Side-chain choices in a minibinder for a phage tail tube assembly chaperone

The target is a phage tail tube assembly chaperone from Weissella paramesenteroides, or possibly one domain of it. The site is a largely helical surface flanked by loops, where hydrophobic side chains lie among lysines and other polar residues.

Target sequence: MAVKINVEEELGMKRPITVKVTNKNFRKTLKFQKKMLHLQILQTKQAEKEKAAEQERQAKIEAGEEVSDVEVDDLKDYEDYEKLIDEIDELQEGTVTYLGEVLHLSDTNIEKLDDLETDELQSLAEKVISKVMGIEPEQAKPEDKGLED

Starting minibinder, 77 residues: LPAEVQIAFLQALIAGLDDIERVLDRNGPPDDSDDPPEIAEAQRQLDGAYGRFERGQAALARLAARLREEMRRRRGE

This is the structural model for those sequences.
């Protein structure tokens, strides 16, 4: 089975890229989607941790307590933040790698991926994932067609 | 939007993807057997795992819509 992926807006190619839905490409797609979901979990946890810490700091200030900067310099908190930055970098590299492998892009087209905004790159990856996983947004009903088109 | 709920749904989606991978792994490397019933069973297992993943995605979309509706209602108060 093969799917066609339109990349004119992203890569300037007039013809869609034909991708064979092989077991290998399907597995790459599953693996990449899991990586995206794992990063979303990490980002959500970090945002909640930062929100809770800010709320606690504000409560101490309102109660007239001193706030120590030593707690801000906790080595564990620094390690958690650095890990999140590393995961974001890994996902961006992983997105470019995923698209290059599944779409069989040339080095020139891979460089064009690096010129896309983060949202544009993510949108392209989601389009590819949807096509490979067989999630079609519309289905034409077979109506009484006496003639082929 | 409660973070615990978002994380639980993301973890459920990951588990669904793991289920799909597990079904693919159970079928092993391709065997040149000409046995259509064995191929049909592998296909049914894959369809089942994929269906569970799609239902999880749909449930997440419905939850997000309900939470957006609740937030809109609270602003109207």
């Amino acid at each position: 089975m093969a799917v066609k992926i339109n990349v004119e807006e992203e890569l300037g190619m007039k013809r869609p890229i034909t991708v064979k839905v092989t077991n290998k490409n399907f597995r790459k797609t599953l693996k990449f989607q899991k990586k995206m979901l794992h990063l979303q979990i990490l980002q959500t946890k970090q945002a909640e941790k930062e929100k809770a810490a800010e709320q606690e700091r504000q409560a101490k200030i309102e109660a007239g307590e001193e706030v120590s900067d030593v707690e801000v310099d906790d080595l564990k908190d620094y390690e958690d933040y650095e890990k999140l930055i590393d995961e974001i970098d890994e996902l961006q590299e992983g997105t470019v790698t995923y698209l290059g492998e599944v779409l069989h892009l040339s080095d020139t087209n891979i460089e064009k991926l690096d010129d896309l905004e983060t949202d544009e790159l993510q949108s392209l990856a989601e389009k590819v994932i949807s096509k490979v996983m067989g999630i079609e947004p519309e289905q034409a009903k077979p109506e009484d067609k006496g003639l082929e088109d | 939007l409660p973070a615990e709920v978002q994380i639980a749904f993301l973890q459920a989606l990951i588990a669904g993807l793991d289920d799909i991978e597990r079904v693919l792994d159970r079928n092993g490397p391709p065997d040149d057997s000409d046995d259509p019933p064995e191929i049909a069973e592998a296909q049914r297992q894959l369809d089942g795992a994929y269906g569970r993943f799609e239902r999880g995605q749909a449930a997440l979309a419905r939850l997000a819509a309900r939470l957006r509706e609740e937030m809109r209602r609270r602003r109207g108060e």

All structures and outcomes here come from computed predictions of the interface, with no measurement behind them. Each mutant is made from the best design so far, called the template, and compared with it. The first template is the starting design, whose two helices and connecting loop cannot be placed reliably on the target.

P29F+Y50L is a far better predicted binder and becomes the template. Binder F29, in the loop, settles against target V21, T22, N23 and F26, while L50, in the second helix, meets target F26 and M133. A plausible reading is that the ring and the leucine enclose F26 and so help fix the binder's position, although this pair alone cannot show how the credit divides.

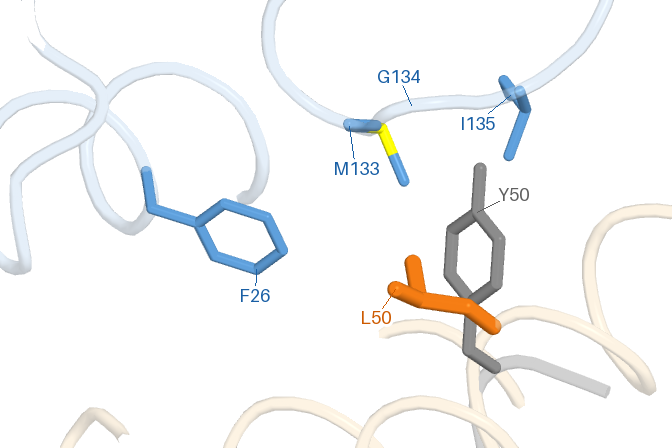
Y50L near target F26, M133, G134 and I135, with the old side chain gray, the new one orange and target residues blue. In every panel, a dashed line is a polar contact in that particular model; the text follows the consensus of the predictions, so the two can differ.

D25S+F29N is predicted to be strongly deleterious. In the template, D25 of the first helix forms a salt bridge with target R27, and F29 covers the patch around target F26. Serine has no charge and asparagine offers little hydrophobic surface. Either loss could explain why the mutant has no dependable placement, and the template stays.

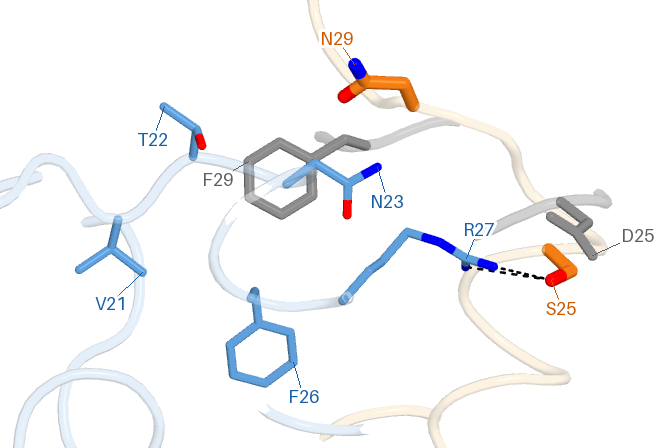
D25S+F29N beside target V21, T22, N23, F26 and R27.

With G56L, the modelled interaction gets stronger, and the mutation is carried forward. Neither glycine nor leucine at this second-helix position keeps a consistent contact with the target, so contacts do not explain the gain. Leucine favors helices much more than glycine does and may steady the binder's own fold.

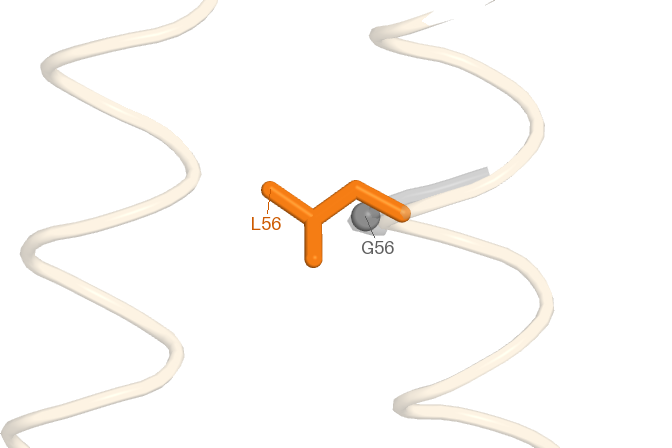
G56L, with no target residue near enough to be drawn.

I14L+L17F is a much poorer predicted binder and is set aside. In the first helix, position 14 trades target H38 for K34 while keeping L37. Binder L17 lies against target Q33 and K34, and phenylalanine also reaches L30, L37 and M133. Elsewhere, binder L50 leaves target F26, binder F53 leaves M133, and binder D31 loses its hydrogen bond to the backbone of target M1. The larger ring may gain its contacts by displacing its neighbors.

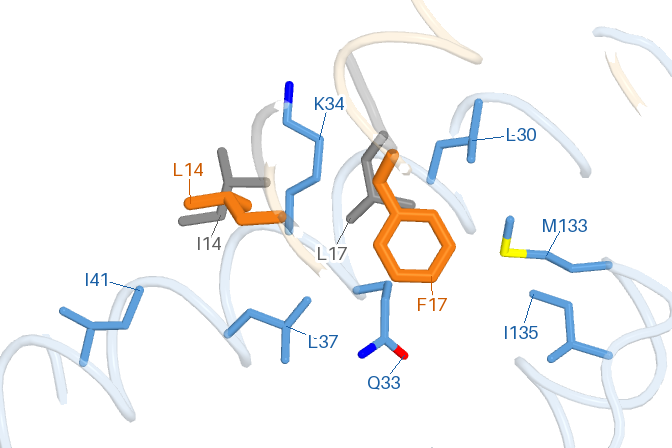
I14L+L17F among target residues including L30, Q33, K34, L37 and M133.

L17H+F29W is predicted to weaken binding greatly, leaving the template in place. The mutant cannot be positioned with confidence, so there are no new contacts to inspect. Histidine puts polar atoms where leucine rests on target Q33 and K34, and tryptophan may be too bulky for the patch that F29 occupies. Either or both could be responsible.

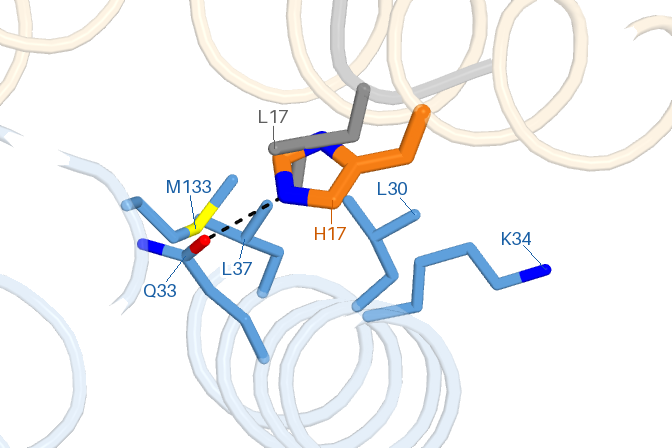
L17H with target L30, Q33, K34, L37 and M133.

For I14T+L67K, the modelled interaction gets weaker, and neither mutation is kept. Binder I14 sits against target L37 and H38, whereas the smaller, more polar threonine only grazes L37 and I41. The hydrogen bond from binder D31 also disappears. Position 67, in the second helix, has no lasting target contact with either side chain, which makes lost hydrophobic packing at 14 the likelier cause.

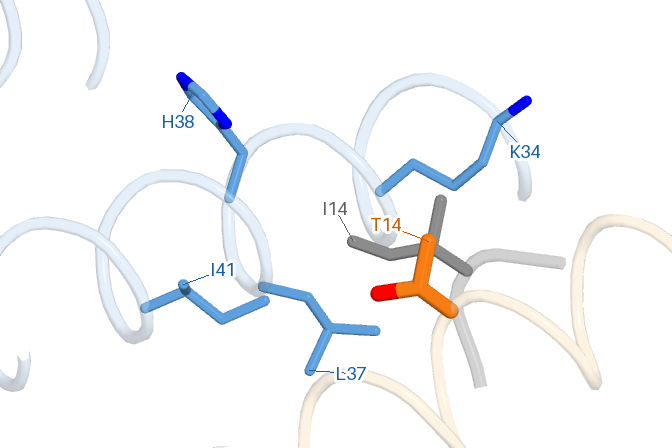
I14T near target K34, L37, H38 and I41.

F29I+E54F is predicted to be highly deleterious and is dropped. Isoleucine keeps target N23 and F26 but misses V21 and T22. In the second helix, E54 touches target I135 and hydrogen-bonds to the backbone of E136; phenylalanine keeps I135 and adds M133 but gives up that bond. The binder shifts, separating its D31 from target M1, its L46 from F26 and its F53 from I135. The added hydrophobic surface apparently cannot offset these losses.

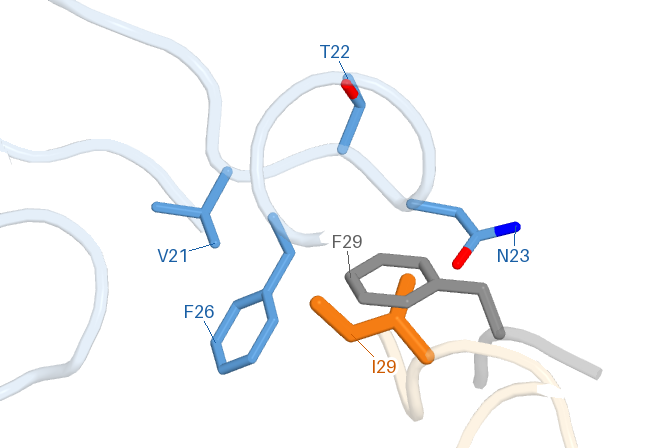
F29I beside target V21, T22, N23 and F26.

Q6R is predicted to be neutral, so the template keeps glutamine. Near the start of the first helix, Q6 brushes target T44, and the longer arginine lies against it more fully. Closer contact at this end of the interface seems to count for little.

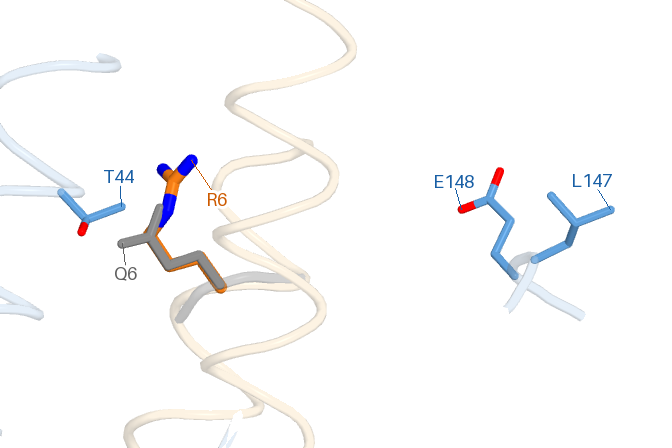
Q6R with target T44, L147 and E148.

L60Y leaves predicted binding about the same and is not adopted. Leucine at this second-helix position has no regular partner on the target, and tyrosine only just reaches target Q40. Such a glancing contact probably buries too little surface to matter.

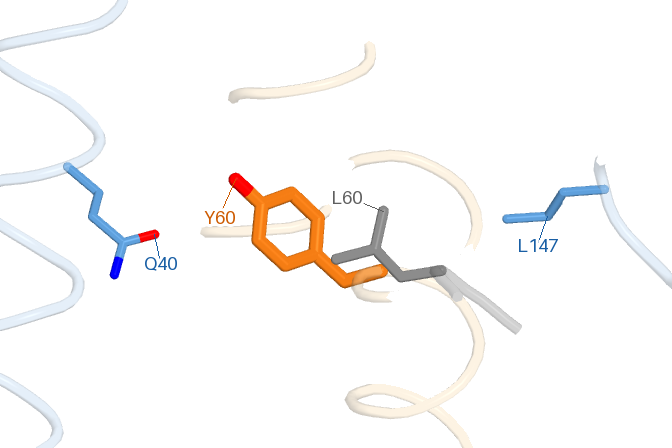
L60Y near target Q40 and L147.

With F29N+A64W, the modelled interaction gets much weaker, and the template stands. Asparagine lets go of the patch that F29 covers. In the second helix, A64 skims target D144, whereas tryptophan lies against target M36, Q122 and E126. The binder moves: its R68 meets target D119 and Q122 and forms a salt bridge with E126, while its D31 and L50 lose target M1 and F26, respectively. Contacts on another surface appear to be a poor exchange for those around F26.

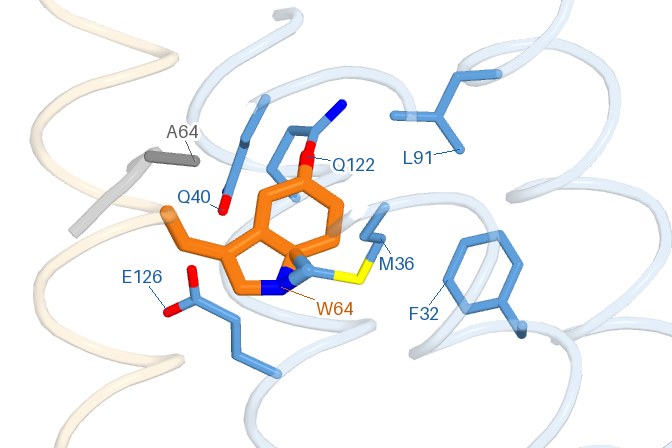
A64W near target residues including M36, Q122 and E126, with the template laid onto the mutant's pose.

F53R+A61D is a far poorer predicted binder and is discarded. Both positions belong to the second helix, where F53 rests on target M133 and I135 and A61 lightly touches target E138. Arginine would bring a charge to a hydrophobic patch, and aspartate would put one acid near another. With no reliable model of the mutant complex, both explanations remain inferences.

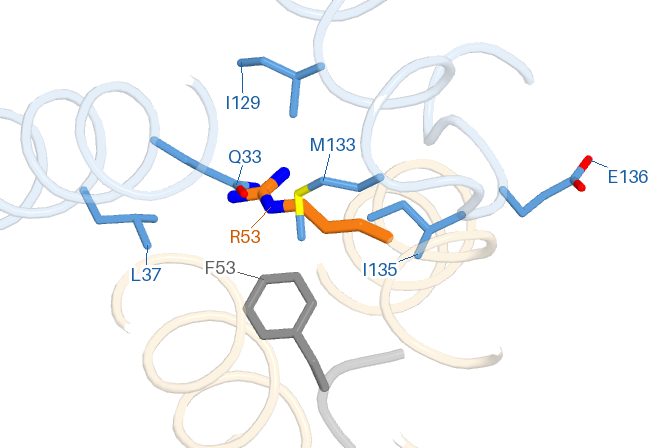
F53R near target residues including M133, I135 and E136, with the mutant laid onto the template's pose.

M71R makes no clear difference to predicted binding, and methionine stays. Neither side chain, late in the second helix, engages the target consistently, which may be why a new charge is tolerated here.

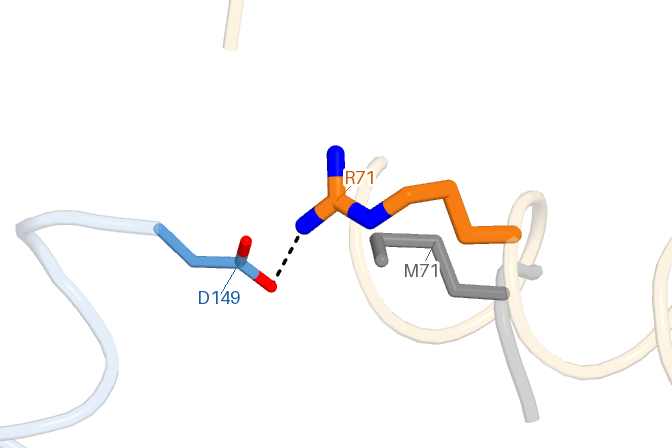
M71R with target D149.

D18H+F53L is predicted to weaken binding and is not retained. In the first helix, histidine replaces the salt bridge from D18 to target K34 with a hydrogen bond and some packing. Leucine at 53 keeps target I135 but loses M133, although binder L50 now also touches I135. The cost could come from the missing charge pair, the smaller hydrophobic side chain, or both.

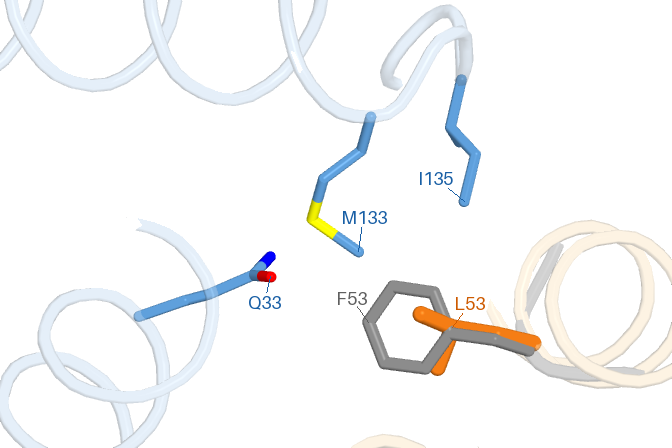
F53L beside target Q33, M133 and I135.

L24E+L50M is predicted to be severely deleterious, so the template is unchanged. Glutamate keeps the contacts that first-helix L24 makes with target F26 and R27 and adds a salt bridge to R27. Methionine at 50 keeps F26 and adds target M133 and I135, while binder D31 loses its hydrogen bond. These contacts hardly explain so large a decline. One possibility is that stripping water from a carboxylate beside F26 costs more than the salt bridge returns.

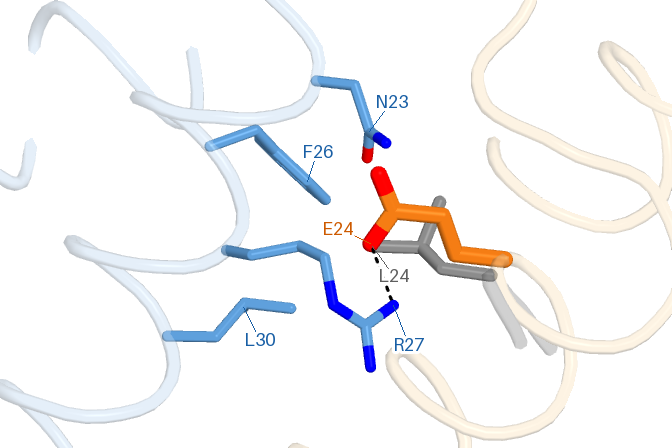
L24E with target N23, F26, R27 and L30.

L10A+I39R is predicted to be beneficial and becomes the template. In the first helix, L10 contacts target Q40 and I41, and alanine keeps only I41. Position 39, in the second helix, makes no persistent target contact before or after. The contacts leave the gain unexplained: alanine might relieve crowding, or arginine might suit an exposed position better than isoleucine.

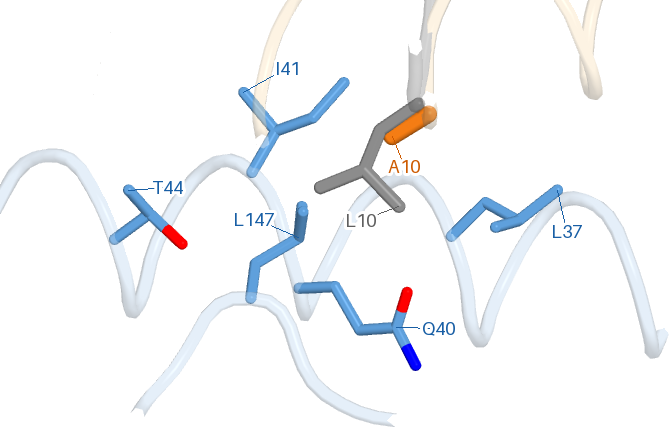
L10A near target L37, Q40, I41, T44 and L147.

F29P is a poorer predicted binder, so phenylalanine remains. Proline touches only target N23, giving up V21, T22 and F26. Binder D31 loses its bond to target M1, and a new hydrogen bond from the backbone of binder L24 to target R27 does not appear to compensate. This single mutation isolates the advantage of phenylalanine over proline. The mutant still has a defined placement, unlike the starting design, suggesting that the other retained mutations also help as a group.

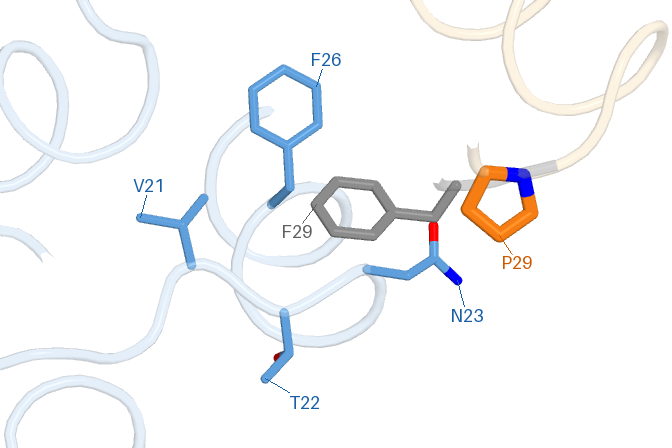
F29P beside target V21, T22, N23 and F26.

The best design of the series carries L10A+P29F+I39R+Y50L+G56L. It is a far better predicted binder than the start, and its interface is modelled with confidence.

Final sequence: LPAEVQIAFAQALIAGLDDIERVLDRNGFPDDSDDPPERAEAQRQLDGALGRFERLQAALARLAARLREEMRRRRGE

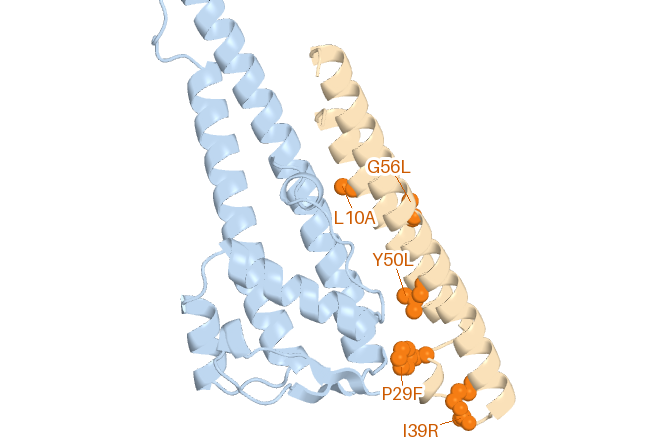
The final complex, with the target pale blue, the binder pale orange and side chains that differ from the start as orange spheres.

Against this target, the predictions favor a hydrophobic cluster around target F26, supplied by binder I20, L24, F29, L46 and L50. Phenylalanine at 29 has the most direct support, and every mutant that replaces it fares worse, though most also carry another mutation. Nearby, binder D31 bonds to the backbone of target M1. That bond vanishes in many poorer mutants and may be a sign of good seating rather than its cause.

Along the first helix, the favored design lays aliphatic I7, L13, I14 and L17 against the target helix running from Q33 to K45, with alanine sufficient at 10. Acidic side chains meet the target's basic ones: binder D18 and E21 pair with K34, and binder D25 with R27. On the second helix, aromatic F53 covers target M133 and I135, binder E54 adjoins I135, and binder R68 pairs with target E143. These roles rest on modelled contacts and paired mutations, whereas the preference for leucine over glycine at 56 is tested alone.

The predictions give little reason to change binder positions 6, 60 or 71. They disfavor mutants that put charge at 24 or 53, rings at 17 or a small polar residue at 14, or that remove the acids at 18, 25 or 54, although each of those changes has a partner that may share the blame. Above all, they favor keeping the hydrophobic cluster and its neighboring salt bridges seated together over adding contacts that disturb them.